# Reading the interface of a minibinder and an Lrp/AsnC regulator

The target, an Lrp/AsnC family transcriptional regulator or one domain of it: MADEITEFEAKLLKWLVKSDFHIQPWSTKDAAKAFKVSEDEVYDAVAALTKKAPEQIQIFYKDGNVHIAADK

The starting minibinder, 91 residues long: RNRPPLSAASFLSMMKPLEPELEKTFEKALGVKELALAIRYKRIAESNFAKLEAEINKLKSGETDDEQPAVAYMLLANDAINEIKEIIAND

Here is the predicted structure of the unmutated complex.
Amino acid sequence: MADEITEFEAKLLKWLVKSDFHIQPWSTKDAAKAFKVSEDEVYDAVAALTKKAPEQIQIFYKDGNVHIAADK
Amino acid sequence: RNRPPLSAASFLSMMKPLEPELEKTFEKALGVKELALAIRYKRIAESNFAKLEAEINKLKSGETDDEQPAVAYMLLANDAINEIKEIIAND
Repeated sequence: MADEITEFEAKLLKWLVKSDFHIQPWSTKDAAKAFKVSEDEVYDAVAALTKKAPEQIQIFYKDGNVHIAADK
Repeated sequence: RNRPPLSAASFLSMMKPLEPELEKTFEKALGVKELALAIRYKRIAESNFAKLEAEINKLKSGETDDEQPAVAYMLLANDAINEIKEIIAND
């Protein structure tokens, strides 16, 4: 039960899939605005997804910033 | 696809370039009108780097297998750096 992807986590993952993997650096503020949630909720969701769906999400550093990308 | 899971090494590889990125970014903020706010974000980034380092050490020693705090601290530090970049861009 605690390991299941929540509704918001699923929406965030789908939103990440639409993001261009190579172009856009991560912005917690932009994600929070897009979903009308707090930044804390975004941090928690990203962290949860790296544990619950490690094969579908990647966090990496590139060109001065952290990037988050997802596969369909 | 076969993306490697996050590990202590993964977090170190991201923290290592982010720390000098903070220093480089803050150097560009010297002289901006919102310098006090930029200093606040620099302190936030530094605090989260310290917390991230502690979490990395716990992951390395096996004290924890939960990477969630490390993810959060890394993103908080990165976001603070980005706030400084926004202050510079808007100056």

The site combines a helical face, including target Tyr43, Val46, Ala47 and Thr50, with strands bearing target Gln58 to Tyr61 and Val66. The binder meets it with an N-terminal loop and helices 1 and 3. All structures and outcomes here are computed, not measured.

Each step edits the baseline, meaning the best design so far, and is compared with it. Edited residues always belong to the binder.

## The N-terminal loop and the contact helices

Q: What does tyrosine in place of Leu6 do, where the loop rests on target Thr50?

A: The variant ranks far lower and is set aside. No reliable binding arrangement emerges, so contacts cannot explain the result, though a large ring may fit poorly here.

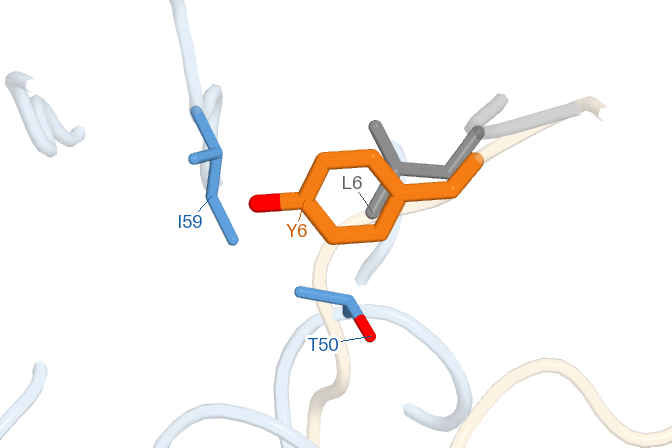
Tyrosine (orange) in place of Leu6 (gray), overlaid on the baseline pose near target Thr50 and Ile59 (blue). Dashes in these pictures mark polar contacts in a single prediction; some don't hold up in repeat predictions, and the text doesn't count them.

Q: In helix 3, Gln68 touches target Ala47, while Asn78 touches target Val66 and hydrogen-bonds to its backbone. What about arginine in place of Gln68 and serine in place of Asn78?

A: The calculation strongly disfavors the pair, and the baseline stays. The binder cannot be placed with confidence, and neither edit can be blamed alone.

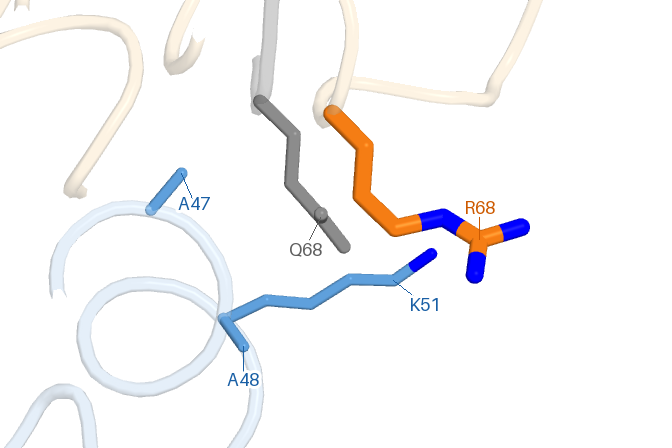
Arginine in place of Gln68, overlaid on the baseline pose near target Ala47, Ala48 and Lys51.

Q: Leu75, in helix 3, lies against target Tyr43 and Val46. How does phenylalanine in place of Leu75 fare?

A: It is predicted to be very harmful, so leucine remains. The modelled complex is too uncertain to read, but the rigid ring may be too bulky.

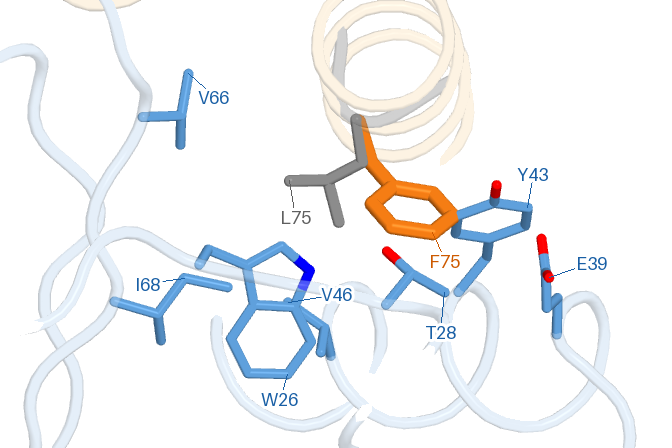
Phenylalanine in place of Leu75, overlaid on the baseline pose near target Trp26, Tyr43 and Val46.

Q: What follows from serine in place of both Gln68 and Asn78, the helix 3 neighbours of target Ala47 and Val66 respectively?

A: This pair ranks far lower and is dropped. Without a dependable structure, the cause stays open.

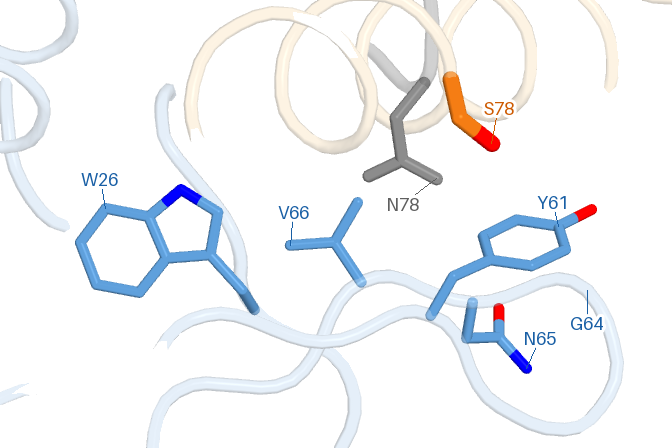
Serine in place of Asn78, with target Trp26, Asn65 and Val66.

Q: In helix 1, Pro17 touches target Tyr61, and Leu18 touches target Tyr61 and Val66. What about isoleucine in place of Pro17 with phenylalanine in place of Leu18?

A: The design falls far below the baseline and is not kept. Its position on the target is unresolved; two larger side chains might crowd the strands.

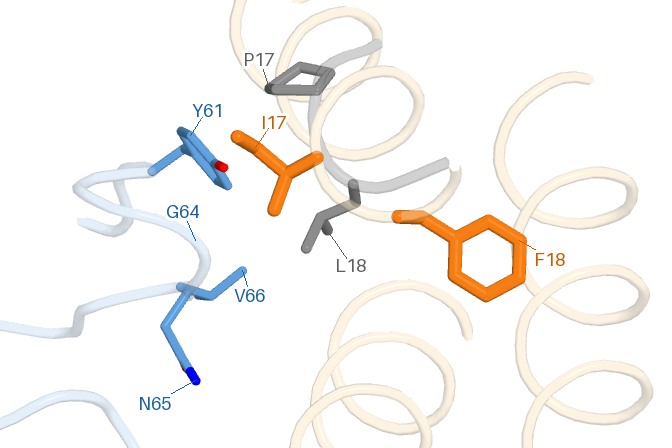
Isoleucine in place of Pro17 and phenylalanine in place of Leu18, overlaid on the baseline pose near target Tyr61 and Val66.

## Helix 3 and the target's helical face

Q: Arg1, in the loop, grazes target Glu55 and Asp71, while Ala72, in helix 3, has no consistent partner. What happens with serine in place of Arg1 and isoleucine in place of Ala72?

A: The calculation strongly favors the pair, which enters the baseline. Ser1 makes no lasting contact, while Ile72 settles against target Tyr43 and Ala47. Binder Asp66 gains a salt bridge to target Lys51, and binder Gln68 touches that lysine and hydrogen-bonds to the backbone of target Ala48. Isoleucine plausibly fills a hydrophobic gap that alanine cannot, although neither edit is tested alone.

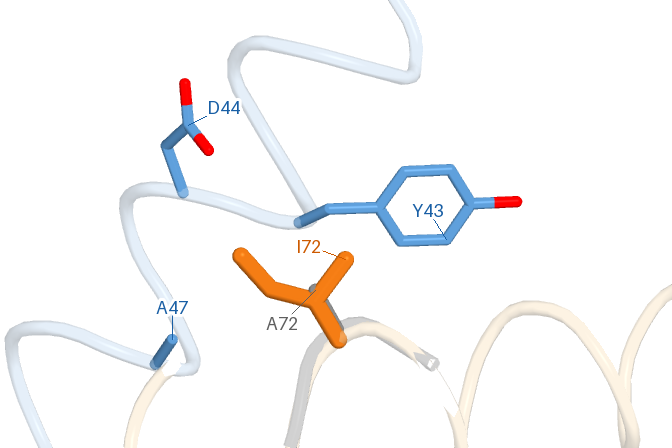
Isoleucine in place of Ala72, with target Tyr43, Asp44 and Ala47.

Q: Glu67, at the start of helix 3, leans on target Lys51. What does isoleucine in place of Glu67 do?

A: It ranks higher and is carried forward. Ile67 meets target Thr50, binder Leu6 reaches target Ile59, and binder Met74 reaches target Val66. The salt bridge from binder Asp66 and the hydrogen bond from binder Gln68 disappear. Added nonpolar contact, perhaps with threonine's methyl group, seems to outweigh those losses.

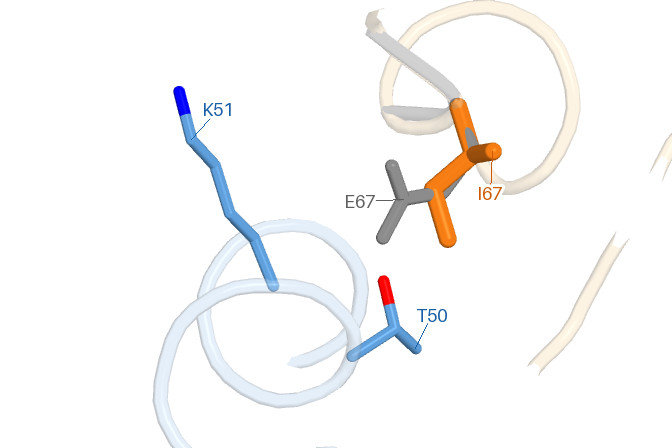
Isoleucine in place of Glu67, with target Thr50 and Lys51.

Q: Farther along helix 3, Glu83 forms a salt bridge with target Lys29. How does tryptophan in place of Glu83 compare?

A: The ranking is about the same, and the baseline keeps glutamate. Tryptophan gives up the bridge and only brushes target Glu39 and Tyr43. The charge pair may contribute little, as is common when water competes for both partners.

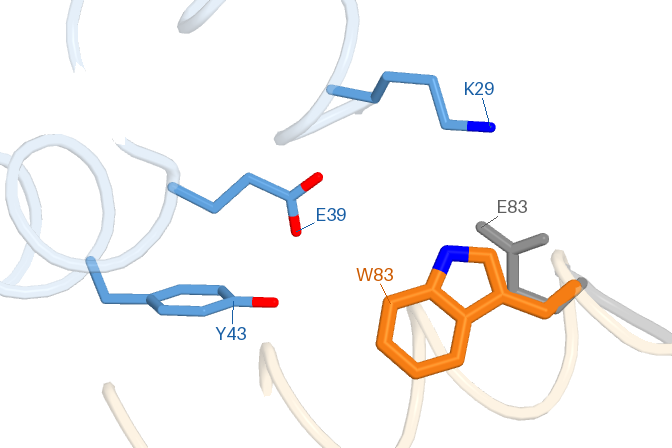
Tryptophan in place of Glu83, with target Lys29, Glu39 and Tyr43.

Q: What about isoleucine in place of Leu75, where helix 3 meets target Tyr43 and Val46?

A: The edit is predicted to be harmful and is left out. Isoleucine keeps both partners and adds target Ile68, so the contacts do not explain the drop. Branching next to the backbone may suit this helix or this space less well.

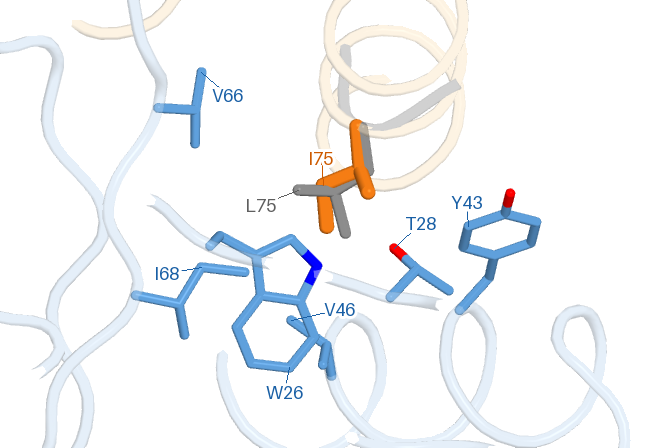
Isoleucine in place of Leu75, with target Tyr43, Val46 and Ile68.

## The target's strands and their surroundings

Q: Arg3, in the loop, lies against target Gln58, hydrogen-bonds to it and forms a salt bridge with target Asp71. What does tyrosine in place of Arg3 do?

A: It is predicted to be helpful and joins the baseline. Tyr3 lies across target Glu55 to Gln58 and Ala69 to Asp71, with a backbone-to-backbone hydrogen bond to Glu55. The backbone of binder Pro4 bonds to target Gln58, and binder Asp66 regains its bridge to target Lys51. The broad ring probably seats the loop better than flexible arginine does.

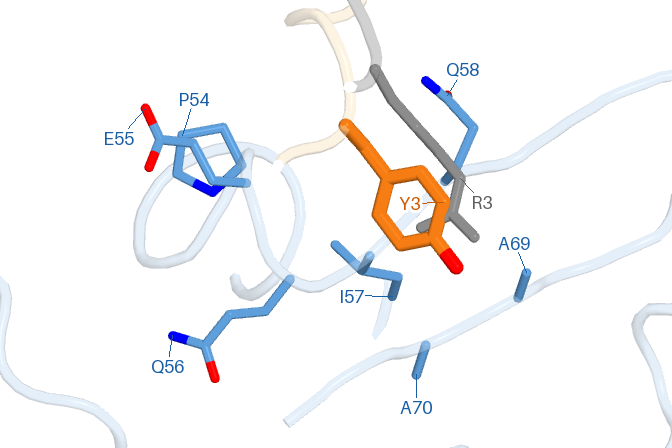
Tyrosine in place of Arg3, with target Pro54 to Gln58, Ala69 and Ala70.

Q: In helix 3, Leu75 touches target Tyr43 and Val46. Binder Asp79 hydrogen-bonds to target Thr28 and Tyr43, near the like charge of target Glu39. What about phenylalanine in place of Leu75 with glutamate in place of Asp79?

A: The pair ranks far lower and is discarded. Phe75 adds target Trp26, Ile59, Val66 and Ile68 as neighbours. Glu79 bonds to target Thr28, including its backbone, but loses the hydrogen bond to target Tyr43. Phenylalanine alone is strongly disfavored in step 3, making it the likelier cause: more contact need not mean better fit.

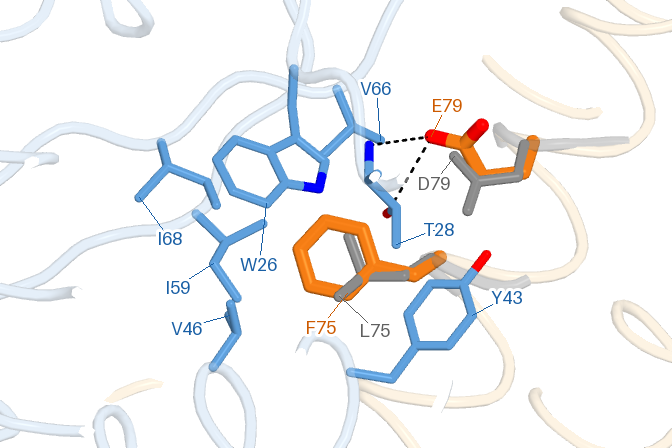
Phenylalanine in place of Leu75 and glutamate in place of Asp79, with target Trp26, Thr28, Tyr43 and Val46.

Q: Asn78, in helix 3, hydrogen-bonds to the backbone of target Val66. What does serine in place of Asn78 do by itself?

A: It is predicted to be harmless, but the baseline stays. Serine still touches target Val66 without the bond. Binder Leu18 gains contact with that valine, while binder Ser1 stops resting on target Asp71. The bond looks dispensable, which casts suspicion on the Gln68 edits in steps 2 and 4, although their baseline differs.

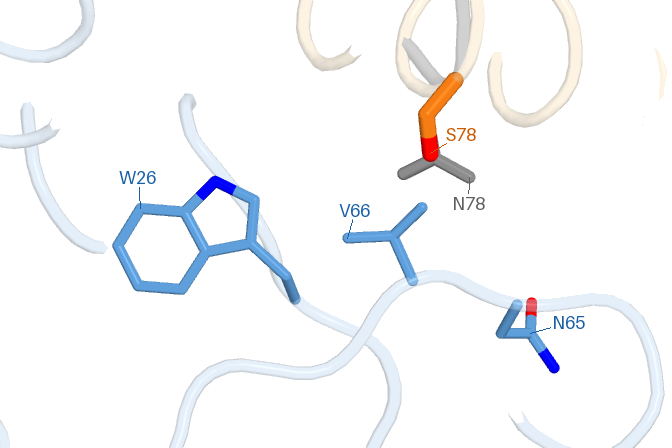
Serine in place of Asn78, with target Trp26, Asn65 and Val66.

Q: Pro17 of helix 1 touches target Tyr61, and Lys85 of helix 3 hydrogen-bonds to the backbone of target Gly64. What about lysine in place of Pro17 with threonine in place of Lys85?

A: The calculation has no clear preference, and neither edit is adopted. Lys17 still touches target Tyr61, perhaps through its hydrocarbon stem, while Thr85 has no stable partner. Shifts elsewhere may cancel: for example, binder Asn78 gains a hydrogen bond to target Asn65 as binder Tyr3 loses one to target Glu55.

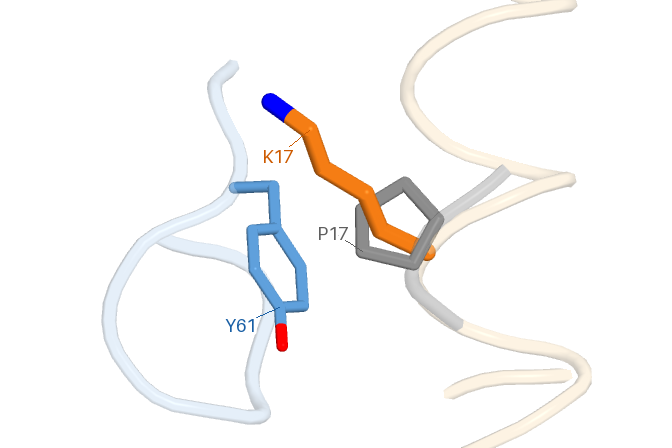
Lysine in place of Pro17, with target Tyr61.

Q: Leu6, in the loop, touches target Thr50 and Ile59, and Met14, in helix 1, spans target Ile59, Phe60 and Tyr61. What happens with phenylalanine in place of Leu6 and histidine in place of Met14?

A: The pair is disfavored and goes no further. Phe6 keeps leucine's partners and adds contacts and backbone hydrogen bonds with target Pro54 and Ile57, while binder Tyr3 leaves target Glu55 and Gln56. His14 retains only target Phe60. Either the rearranged loop or the loss of methionine's nonpolar reach could be responsible.

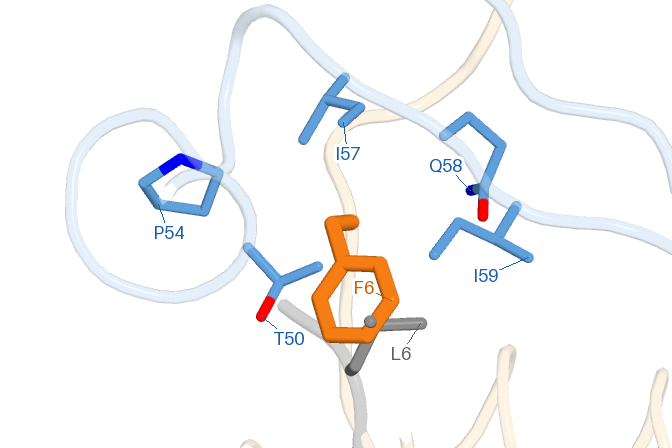
Phenylalanine in place of Leu6, with the old binder overlaid on the new pose, near target Thr50, Pro54, Ile57 and Ile59.

Q: What about serine in place of Leu6, the loop's contact with target Thr50 and Ile59, plus valine in place of Asn78, which bonds helix 3 to target Val66?

A: Together they are predicted to be very harmful, and the baseline holds. Ser6 has no persistent contact, binder Pro4 loses its bond to target Gln58, and Val78 touches target Val66 without bonding. Since position 78 tolerates losing that bond in step 12, the missing leucine is the stronger suspect, though valine may contribute.

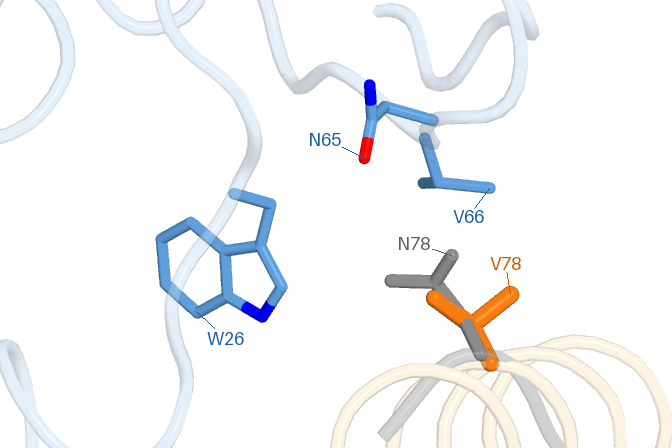
Valine in place of Asn78, with target Trp26, Asn65 and Val66.

Q: Leu18 of helix 1 rests on target Tyr61, and Leu75 of helix 3 on target Tyr43 and Val46. How do arginine in place of Leu18 and alanine in place of Leu75 fare?

A: The variant ranks far lower and is set aside. No trustworthy complex emerges. A charge near nonpolar surface, a cavity left by alanine, or both could be the cause.

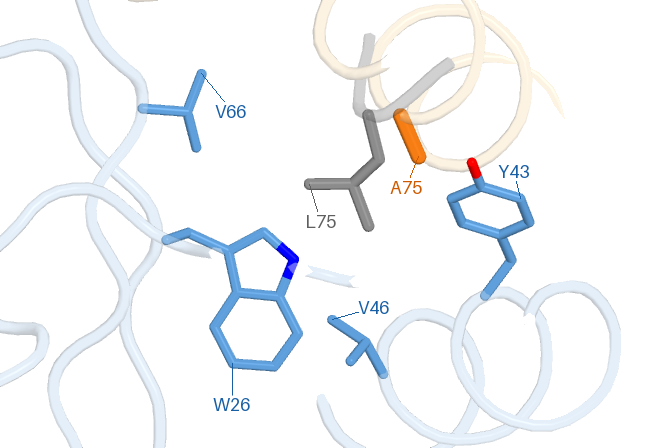
Alanine in place of Leu75, overlaid on the baseline pose near target Trp26, Tyr43, Val46 and Val66.

Q: What does serine in place of Lys85 do, where helix 3 bonds to the backbone of target Gly64?

A: The ranking hardly moves, and lysine stays. Serine makes no regular contact with the target, suggesting, like step 13, that this bond matters little.

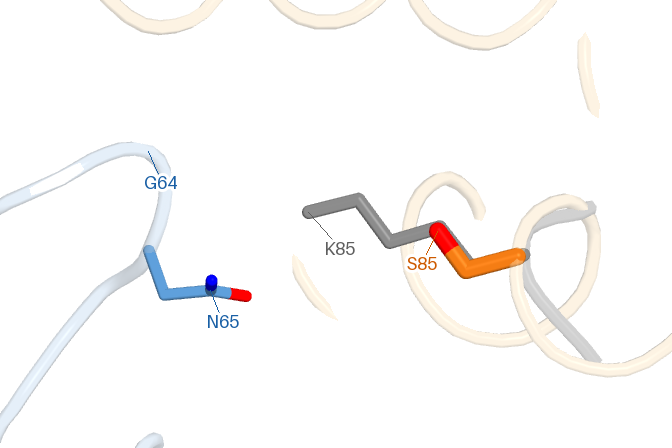
Serine in place of Lys85, with target Gly64 and Asn65.

## The whole interface

The best design overall carries Ser1, Tyr3, Ile67 and Ile72. It ranks far higher than the start, and its interface is predicted with confidence.

Its sequence: SNYPPLSAASFLSMMKPLEPELEKTFEKALGVKELALAIRYKRIAESNFAKLEAEINKLKSGETDDIQPAVIYMLLANDAINEIKEIIAND

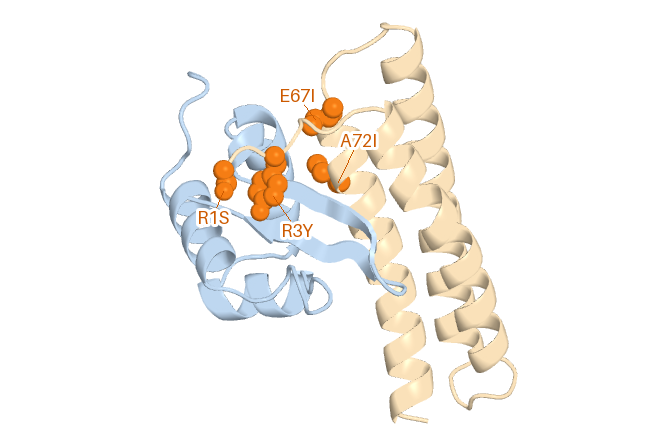
The final complex, with the target pale blue, the binder pale orange and side chains that differ from the start as orange spheres.

On the target's helical face, the predictions favor aliphatic side chains from binder helix 3: Ile67 against target Thr50, Leu75 against target Tyr43 and Val46, and probably Ile72 against target Tyr43 and Ala47. Along the strands, they favor tyrosine at binder position 3 and leucine at 6. Paired edits suggest, less firmly, keeping binder Met14, Leu18 and Gln68.

The polar links from binder Asn78, Glu83 and Lys85 each appear replaceable. The predictions argue against phenylalanine or isoleucine at binder position 75 and tyrosine at 6, and, from paired edits only, against shrinking either leucine. Above all, they favor nonpolar side chains whose size and shape match the surface they cover.